The target is a thioredoxin family protein from Flavobacteriia.

Target sequence: MSKFGELIDAQVPVLIDFFTEWHEQSISMNETIRHVAAALGDKARVIKIDVDKNKELAEALRIKGLPTFMIYKNGQMVWRQSGEFDANTLITIIQEQA

Starting nanobody, numbered sequentially along the chain: QVKLQESGGGLVQPGESLTLSCAVSVRNMRKLSLGWYRQAPGKQREMVASITRSGNTFYLDSVKGRFTVSRDNTKNTVKLQMNSLKPEDTAIYYCNAHDIRPNSIEMYWGQGTQVTVSS

Modelled complex:
């Protein structure tokens, strides 16, 4: 199983924030991601992936805009979208997967 | 494409109850994730209660046990039963819907209904 496959292989929903350190909109989402993690606790897994350090993965997943968010459940992607989102929107999507 | 209209707000005394109702103008409300938010003067809008497409509910800690959200997919309505109201519950209450698809999300808001709990 690949490293990415291990990250998304969880019984709780997995939120992935694909970001880069130089992209302003990606950085602006850090506070929102912390809020989501705090609100959901162990009911969700929250992961950040730096696309510059994971170029092959980003190309394989066709990451084109930043930030890009993906939500996985039981190893399957159930939602993805590029752009900025508020914490309540992300929490709502994750709660739909529980 | 989705229109939301709240009703049932008003002025009440502490300890009283109100029922908020939201009429959802859509062909199939079963596909929507629904909820209630509130915004008090000078504060940020906060999620009060949500109800998933499958009927699971979630509540803000300060309202848990006092508020109950429900949905009627045949009448296209969402309700918020508010019991044991307190002055800190004073806010504009908004009905909210999310249309969640694998590659997109759309969010819809009502115009809000005022709830005032006298002190």
């Amino acid at each position: 199983m690949s490293k990415f496959g291990e990250l998304i292989d969880a019984q709780v929903p997995v939120l992935i924030d694909f970001f880069t350190e130089w992209h302003e909109q990606s950085i602006s989402m850090n506070e929102t991601i912390r809020h989501v993690a705090a609100a959901l606790g162990d009911k969700a897994r929250v992961i950040k992936i730096d696309v510059d350090k994971n170029k092959e993965l980003a190309e394989a997943l066709r990451i084109k805009g930043l930030p890009t968010f993906m939500i996985y459940k039981n190893g399957q992607m159930v939602w993805r979208q590029s752009g900025e989102f508020d914490a309540n929107t992300l929490i709502t999507i994750i709660q739909e997967q529980a | 494409q989705v229109k939301l209209q709240e009703s049932g707000g008003g002025l009440v005394q502490p300890g009283e109850s109100l029922t908020l109702s939201c009429a959802v103008s859509v062909r199939n409300m079963r596909k929507l994730s629904l909820g209630w938010y509130r915004q008090a003067p000078g504060k940020q809008r906060e999620m009060v209660a949500s109800i998933t497409r499958s009927g699971n509910t979630f509540y803000l800690d300060s309202v848990k046990g006092r508020f109950t959200v429900s949905r009627d997919n045949t009448k296209n309505t969402v309700k918020l039963q508010m019991n044991s109201l307190k002055p800190e519950d004073t806010a504009i209450y908004y009905c909210n819907a999310h249309d969640i698809r694998p590659n997109s999300i759309e969010m819809y808001w009502g115009q809000g209904t005022q709830v005032t709990v006298s002190s």

All structures and binding outcomes below were computed, and none was measured.

## Mutant 1: T52I+S104T

T52I+S104T ranked worse than the starting design. Binder T52, in CDR2, had packed against target E96, while S104, in CDR3, had only grazed target W79 and Q81. The mutant could not be placed reliably, leaving the cause unresolved.

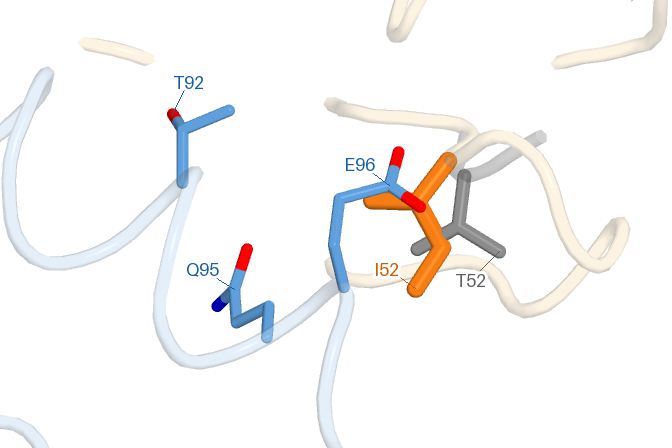
T52I near target T92, Q95 and E96, overlaid on the earlier pose, with the old side chain gray, the new one orange and target residues blue. In every panel, a dashed line is a polar contact in that particular model; the text counts only contacts that most of the models share.

## Mutant 2: R53H+F58L

With R53H+F58L, both in CDR2, computed binding fell sharply. Binder R53 had engaged target E96 through packing, a salt bridge and a backbone hydrogen bond, and F58 had rested against target Q95. No dependable pose emerged. Histidine is shorter than arginine and mostly neutral, so losing the salt bridge plausibly contributed.

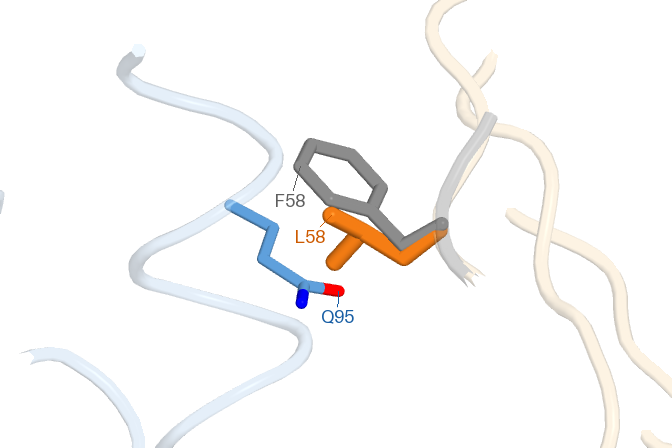
F58L beside target Q95, overlaid on the earlier pose.

## Mutant 3: S33A+S50K

S33A+S50K ranked better and became the running best. In CDR1, alanine gave up the serine's hydrogen bond to target E96. In CDR2, S50 had hydrogen-bonded to target Q95; the longer lysine kept that bond, packed against Q95 and also bonded to target T92.

The pose shifted. Binder H98 gained hydrogen bonds to target T89 and T92, and I100 met E96, while Y37 left target N88 and the backbone bonds of P102 to target R80 and I105 to Q81 disappeared. Lysine's reach may have helped, but neither substitution was tested alone.

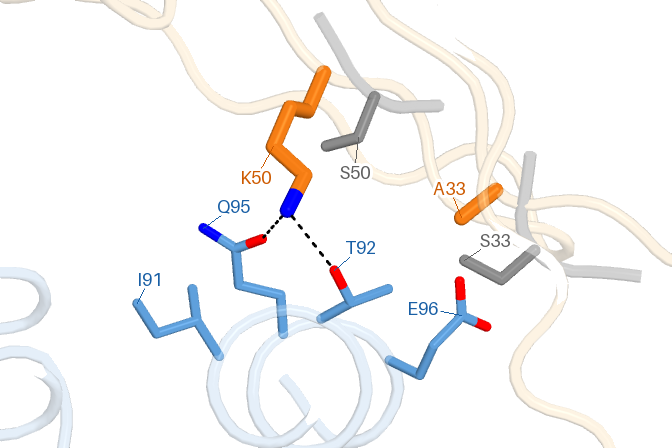
S50K and S33A with target I91, T92, Q95 and E96.

## Mutant 4: R53Y+F58T+H98S+I105Y

R53Y+F58T+H98S+I105Y produced a large predicted loss. It removed the charge facing target E96, the ring against Q95 and the histidine bonded to T89 and T92, and put a bulkier residue where binder I105 had met target F85 and T89. Any of these could have contributed, and the resulting pose was uncertain.

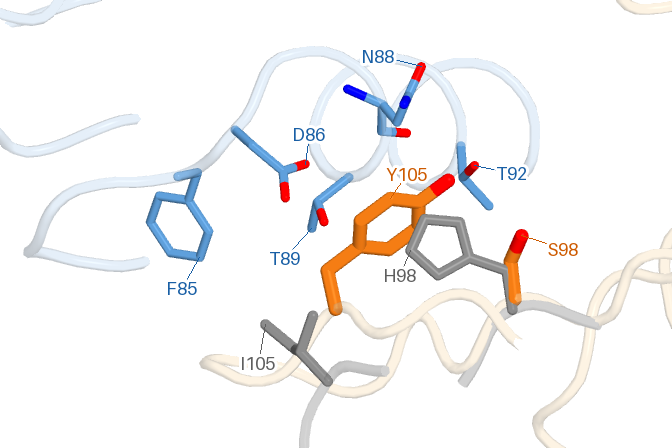
I105Y and H98S near target F85, D86, N88, T89 and T92, overlaid on the earlier pose.

## Mutant 5: T52V+N56Y

T52V+N56Y left computed binding essentially unchanged, and was not retained. Binder V52 added packing against target Q95 to the existing E96 contact. Nearby in CDR2, tyrosine replaced N56's hydrogen bond to the backbone of target A98 with packing against that residue. The changes may have offset each other, or each mattered little.

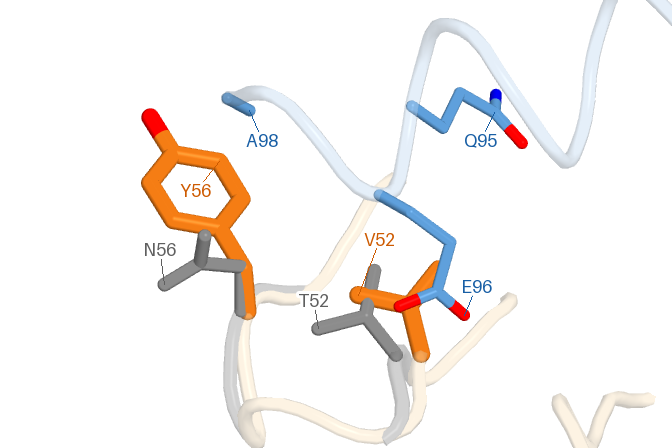
T52V and N56Y with target Q95, E96 and A98.

## Mutant 6: A33T+S54L+H98K+P102G

The calculation strongly disfavored A33T+S54L+H98K+P102G. Binder A33, S54 and P102 had made only marginal contact, whereas H98 had lain against target N88, T89 and T92. Without a trustworthy pose, crowding at position 33, loss of the histidine and a CDR3 loosened by glycine all remained possible explanations.

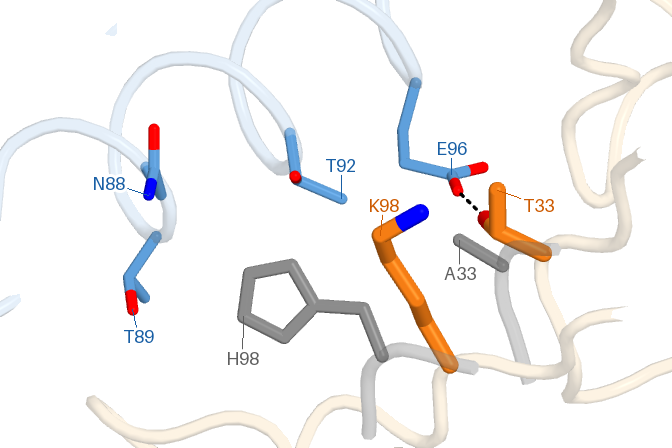
H98K and A33T with target N88, T89, T92 and E96.

## Mutant 7: I100P

For I100P, the predicted effect was strongly negative. This CDR3 isoleucine had packed against T92, I93 and E96 on the target helix, and the mutant had no well-defined placement. Proline has less nonpolar reach and restricts the backbone, so it may have disturbed both packing and loop shape.

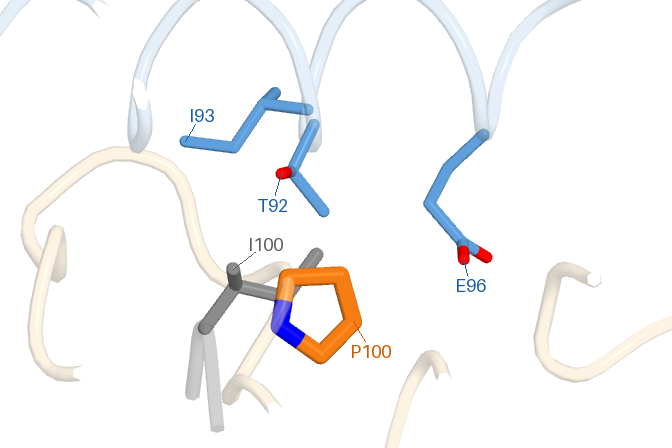
I100P near target T92, I93 and E96, overlaid on the earlier pose.

## Mutant 8: A33K+K50N+T52R+F58N

A33K+K50N+T52R+F58N ranked far worse than the running best. Long, charged residues replaced small ones beside target E96, while asparagines replaced the binder's K50, which had bonded to target T92 and Q95, and F58, which had packed on Q95. The pose was unreliable, but extra positive charge near the glutamate evidently did not rescue this combination.

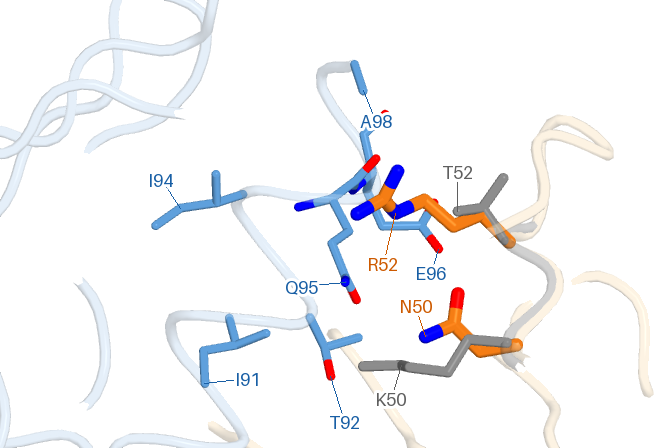
K50N and T52R near target T92, Q95 and E96, overlaid on the earlier pose.

## Mutant 9: I105V

Computed binding went up with I105V, which became the running best. Like isoleucine, this CDR3 valine packed against target F85 and T89, but it also reached I93 and restored the backbone hydrogen bond to Q81.

As the pose shifted, binder Y37 packed against and hydrogen-bonded to target N88, and A33 settled against E96. K50 lost its packing on target Q95, H98 its bond to T92, and I100 its packing on T92. Being one carbon smaller probably let valine seat the loop better between the target's strand and helix.

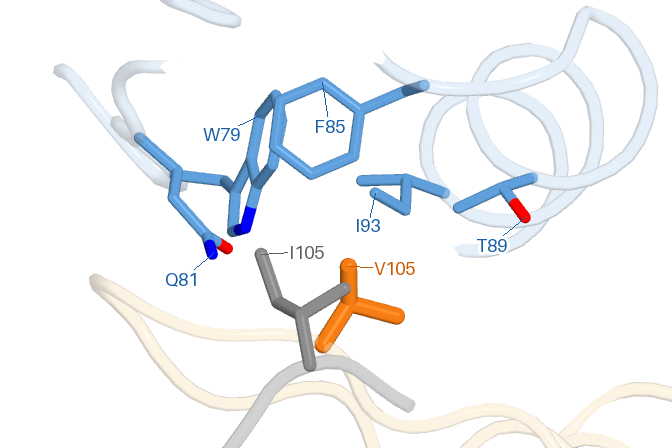
I105V with target Q81, F85, T89 and I93, the old binder overlaid on the new pose.

## Mutant 10: A33N

A33N sent computed binding steeply down. Binder A33 had packed against target E96, and no credible pose was found with asparagine. Since the starting serine had been accommodated, size seemed a likelier problem than polarity.

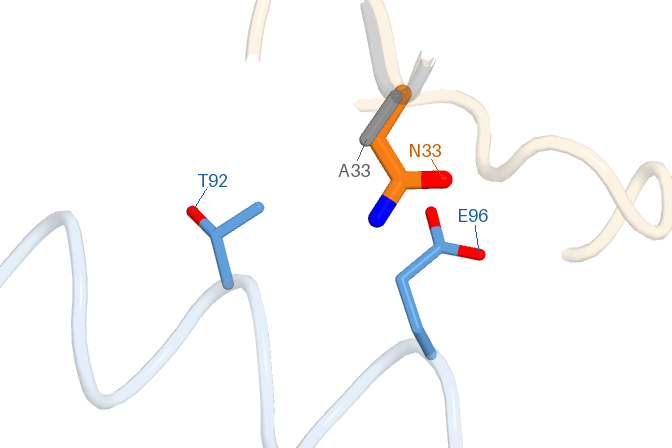
A33N near target T92 and E96, overlaid on the earlier pose.

## Mutant 11: H98S+N103S

H98S+N103S gave a predicted loss. Binder H98 had hydrogen-bonded to target T89 and packed against T89 and T92, whereas serine only brushed T92. Position 103 stayed peripheral. Elsewhere, binder I100 gained packing on target T92 and M107 on T89, but K50 lost a hydrogen bond to N88. Serine was probably too small to cover the helix.

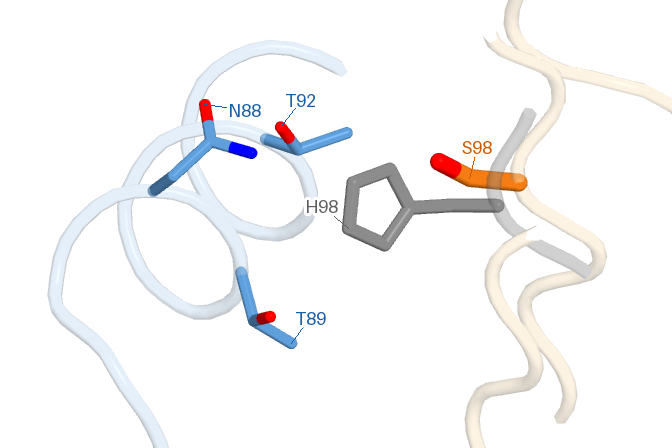
H98S with target N88, T89 and T92.

## Mutant 12: I100P+R101E+N103R+S104A

I100P+R101E+N103R+S104A, all in CDR3, was heavily disfavored by the calculation and could not be positioned with confidence. Binder I100 had packed against target I93, S104 had made a backbone hydrogen bond to target W79, and R101 and N103 had skimmed that strand. I100P had already been damaging alone, so little could be inferred about the other substitutions.

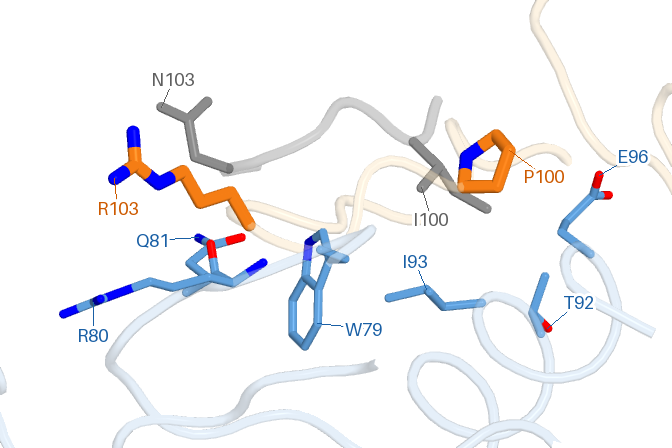
I100P and N103R near target W79, R80, Q81 and I93, overlaid on the earlier pose.

## Mutant 13: A33N+P102V

A33N+P102V ranked much worse. Binder A33 had contacted target E96, and P102 had paired backbone to backbone with target R80; the new arrangement was uncertain. A33N alone could account for the result, leaving the need for proline open.

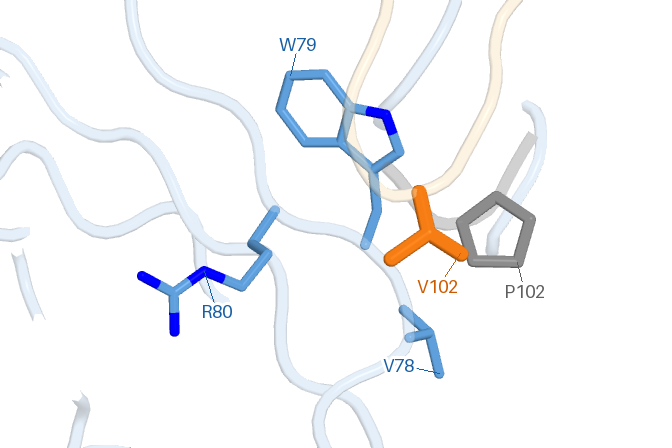
P102V with target V78, W79 and R80.

## Mutant 14: A33L+K50R

The predicted effect of A33L+K50R was large and negative, with no convincing pose. Binder K50 had hydrogen-bonded to target N88, T92 and Q95. Arginine preserves the charge but has a broader tip, while leucine again enlarged position 33 beside target E96. Either could have crowded the helix.

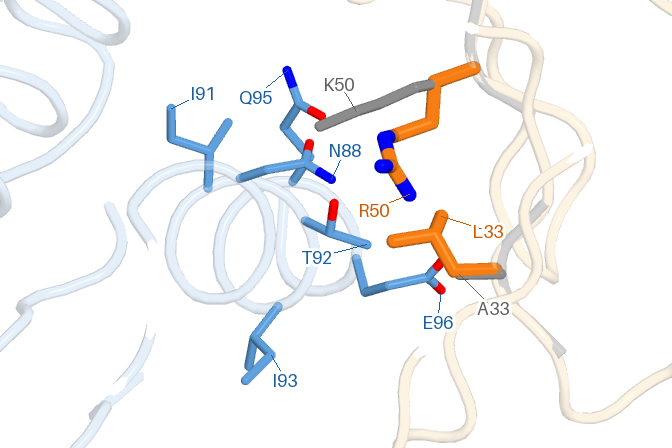
K50R and A33L near target N88, T92, Q95 and E96, overlaid on the earlier pose.

## Mutant 15: T52I+F58Y+H98L+M107K

T52I+F58Y+H98L+M107K brought a predicted gain and became the running best. In CDR3, M107 had made little contact, but lysine formed a salt bridge with target D86. Binder L98 kept the packing on target T92 while giving up T89. I52 packed against target Q95 as well as E96, and Y58 stayed against Q95.

Binder R101 gained a backbone hydrogen bond to target W79, while A33's packing on E96 and the bonds from Y37 and K50 to N88 were lost. The new charge pair was a plausible contributor, though no substitution was isolated. T52I, also present in mutant 1, was evidently acceptable in this setting.

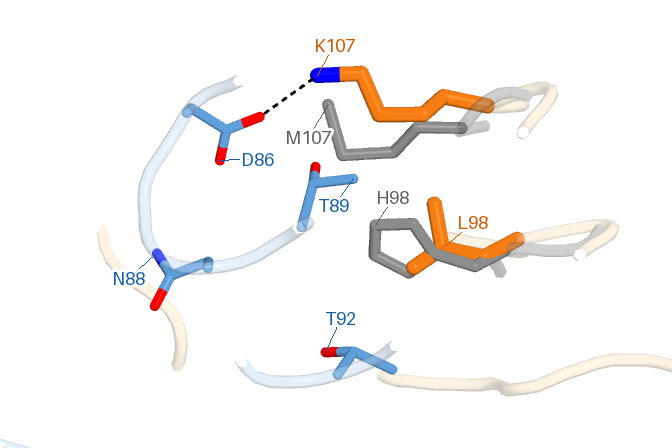
H98L and M107K with target D86, N88, T89 and T92.

## Mutant 16: K50Q+I52N+Y58L+K107H

Computed binding dropped markedly with K50Q+I52N+Y58L+K107H. Binder Q50 bonded only to target T92, N52 packed only against E96, and L58 met I91, so all had left Q95. H107 exchanged the salt bridge with target D86 for a hydrogen bond to T89. Binder M47 replaced Y37 against target N88, and I100 gained E96. Losing the Q95 contacts and the charge pair together probably outweighed these additions.

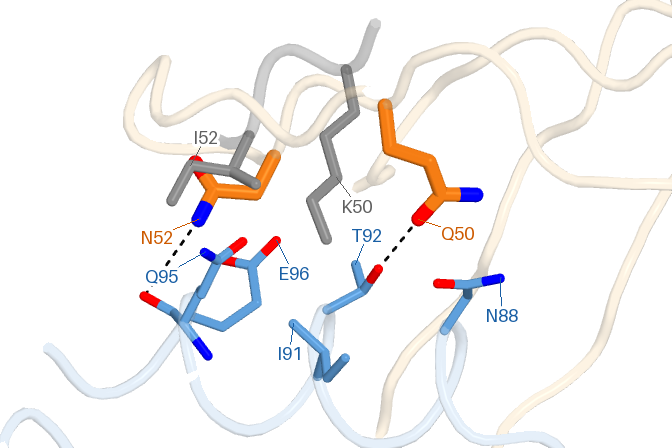
K50Q and I52N with target N88, I91, T92, Q95 and E96.

## Mutant 17: A33G+I52T+L98I+S104K

A33G+I52T+L98I+S104K ranked worse. Binder G33 remained marginal, I98 still packed against target T92, and T52 kept E96 but lost Q95. The backbone hydrogen bonds to target W79 from positions 104 and 101 disappeared, as did packing of binder Y37 on N88 and V105 on T89. I100 gained packing on target E96 and K107 a bond to T89. A looser hold on the strand may have contributed to the decline.

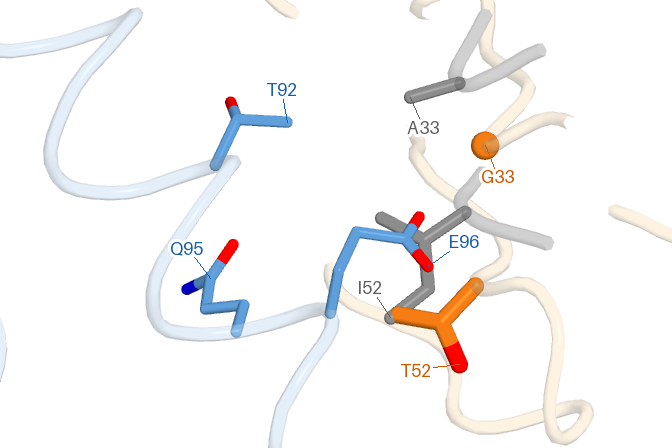
I52T and A33G with target T92, Q95 and E96.

## Overall best design

Mutant 15, carrying S33A+S50K+T52I+F58Y+H98L+I105V+M107K, was the overall best. It ranked far better than the start and had a confidently predicted interface.

Final sequence: QVKLQESGGGLVQPGESLTLSCAVSVRNMRKLALGWYRQAPGKQREMVAKIIRSGNTYYLDSVKGRFTVSRDNTKNTVKLQMNSLKPEDTAIYYCNALDIRPNSVEKYWGQGTQVTVSS

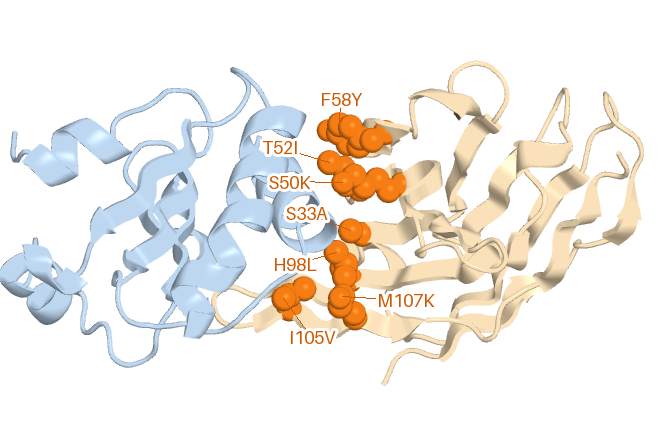
The final complex, with the target pale blue, the binder pale orange and side chains differing from the start as orange spheres.

## What the predictions favored

The predictions favored a binder that covered the target helix from N88 to E96 while holding the neighboring strand. Nonpolar CDR3 side chains supplied central packing: L98 against target T92, I100 against I93, and V105, preferred to isoleucine, against F85, T89 and I93. Binder R101, P102, S104 and V105 held target W79, R80 and Q81 through backbone hydrogen bonds, suggesting that loop shape mattered.

Positive side chains met the acidic ends of the site, binder R53 at target E96 and K107 at D86. Binder K50 bonded to target T92 and Q95, I52 and an aromatic residue at 58 packed against Q95, and framework Y37 rested on N88. Most of these preferences were inferred from combined substitutions.

The clearest things to avoid were proline at binder position 100 and asparagine at 33, and every mutant with a residue larger than serine at 33 ranked far worse. Combinations that replaced R53, K50 or K107, removed the ring at 58, or put serine at 98 were also disfavored.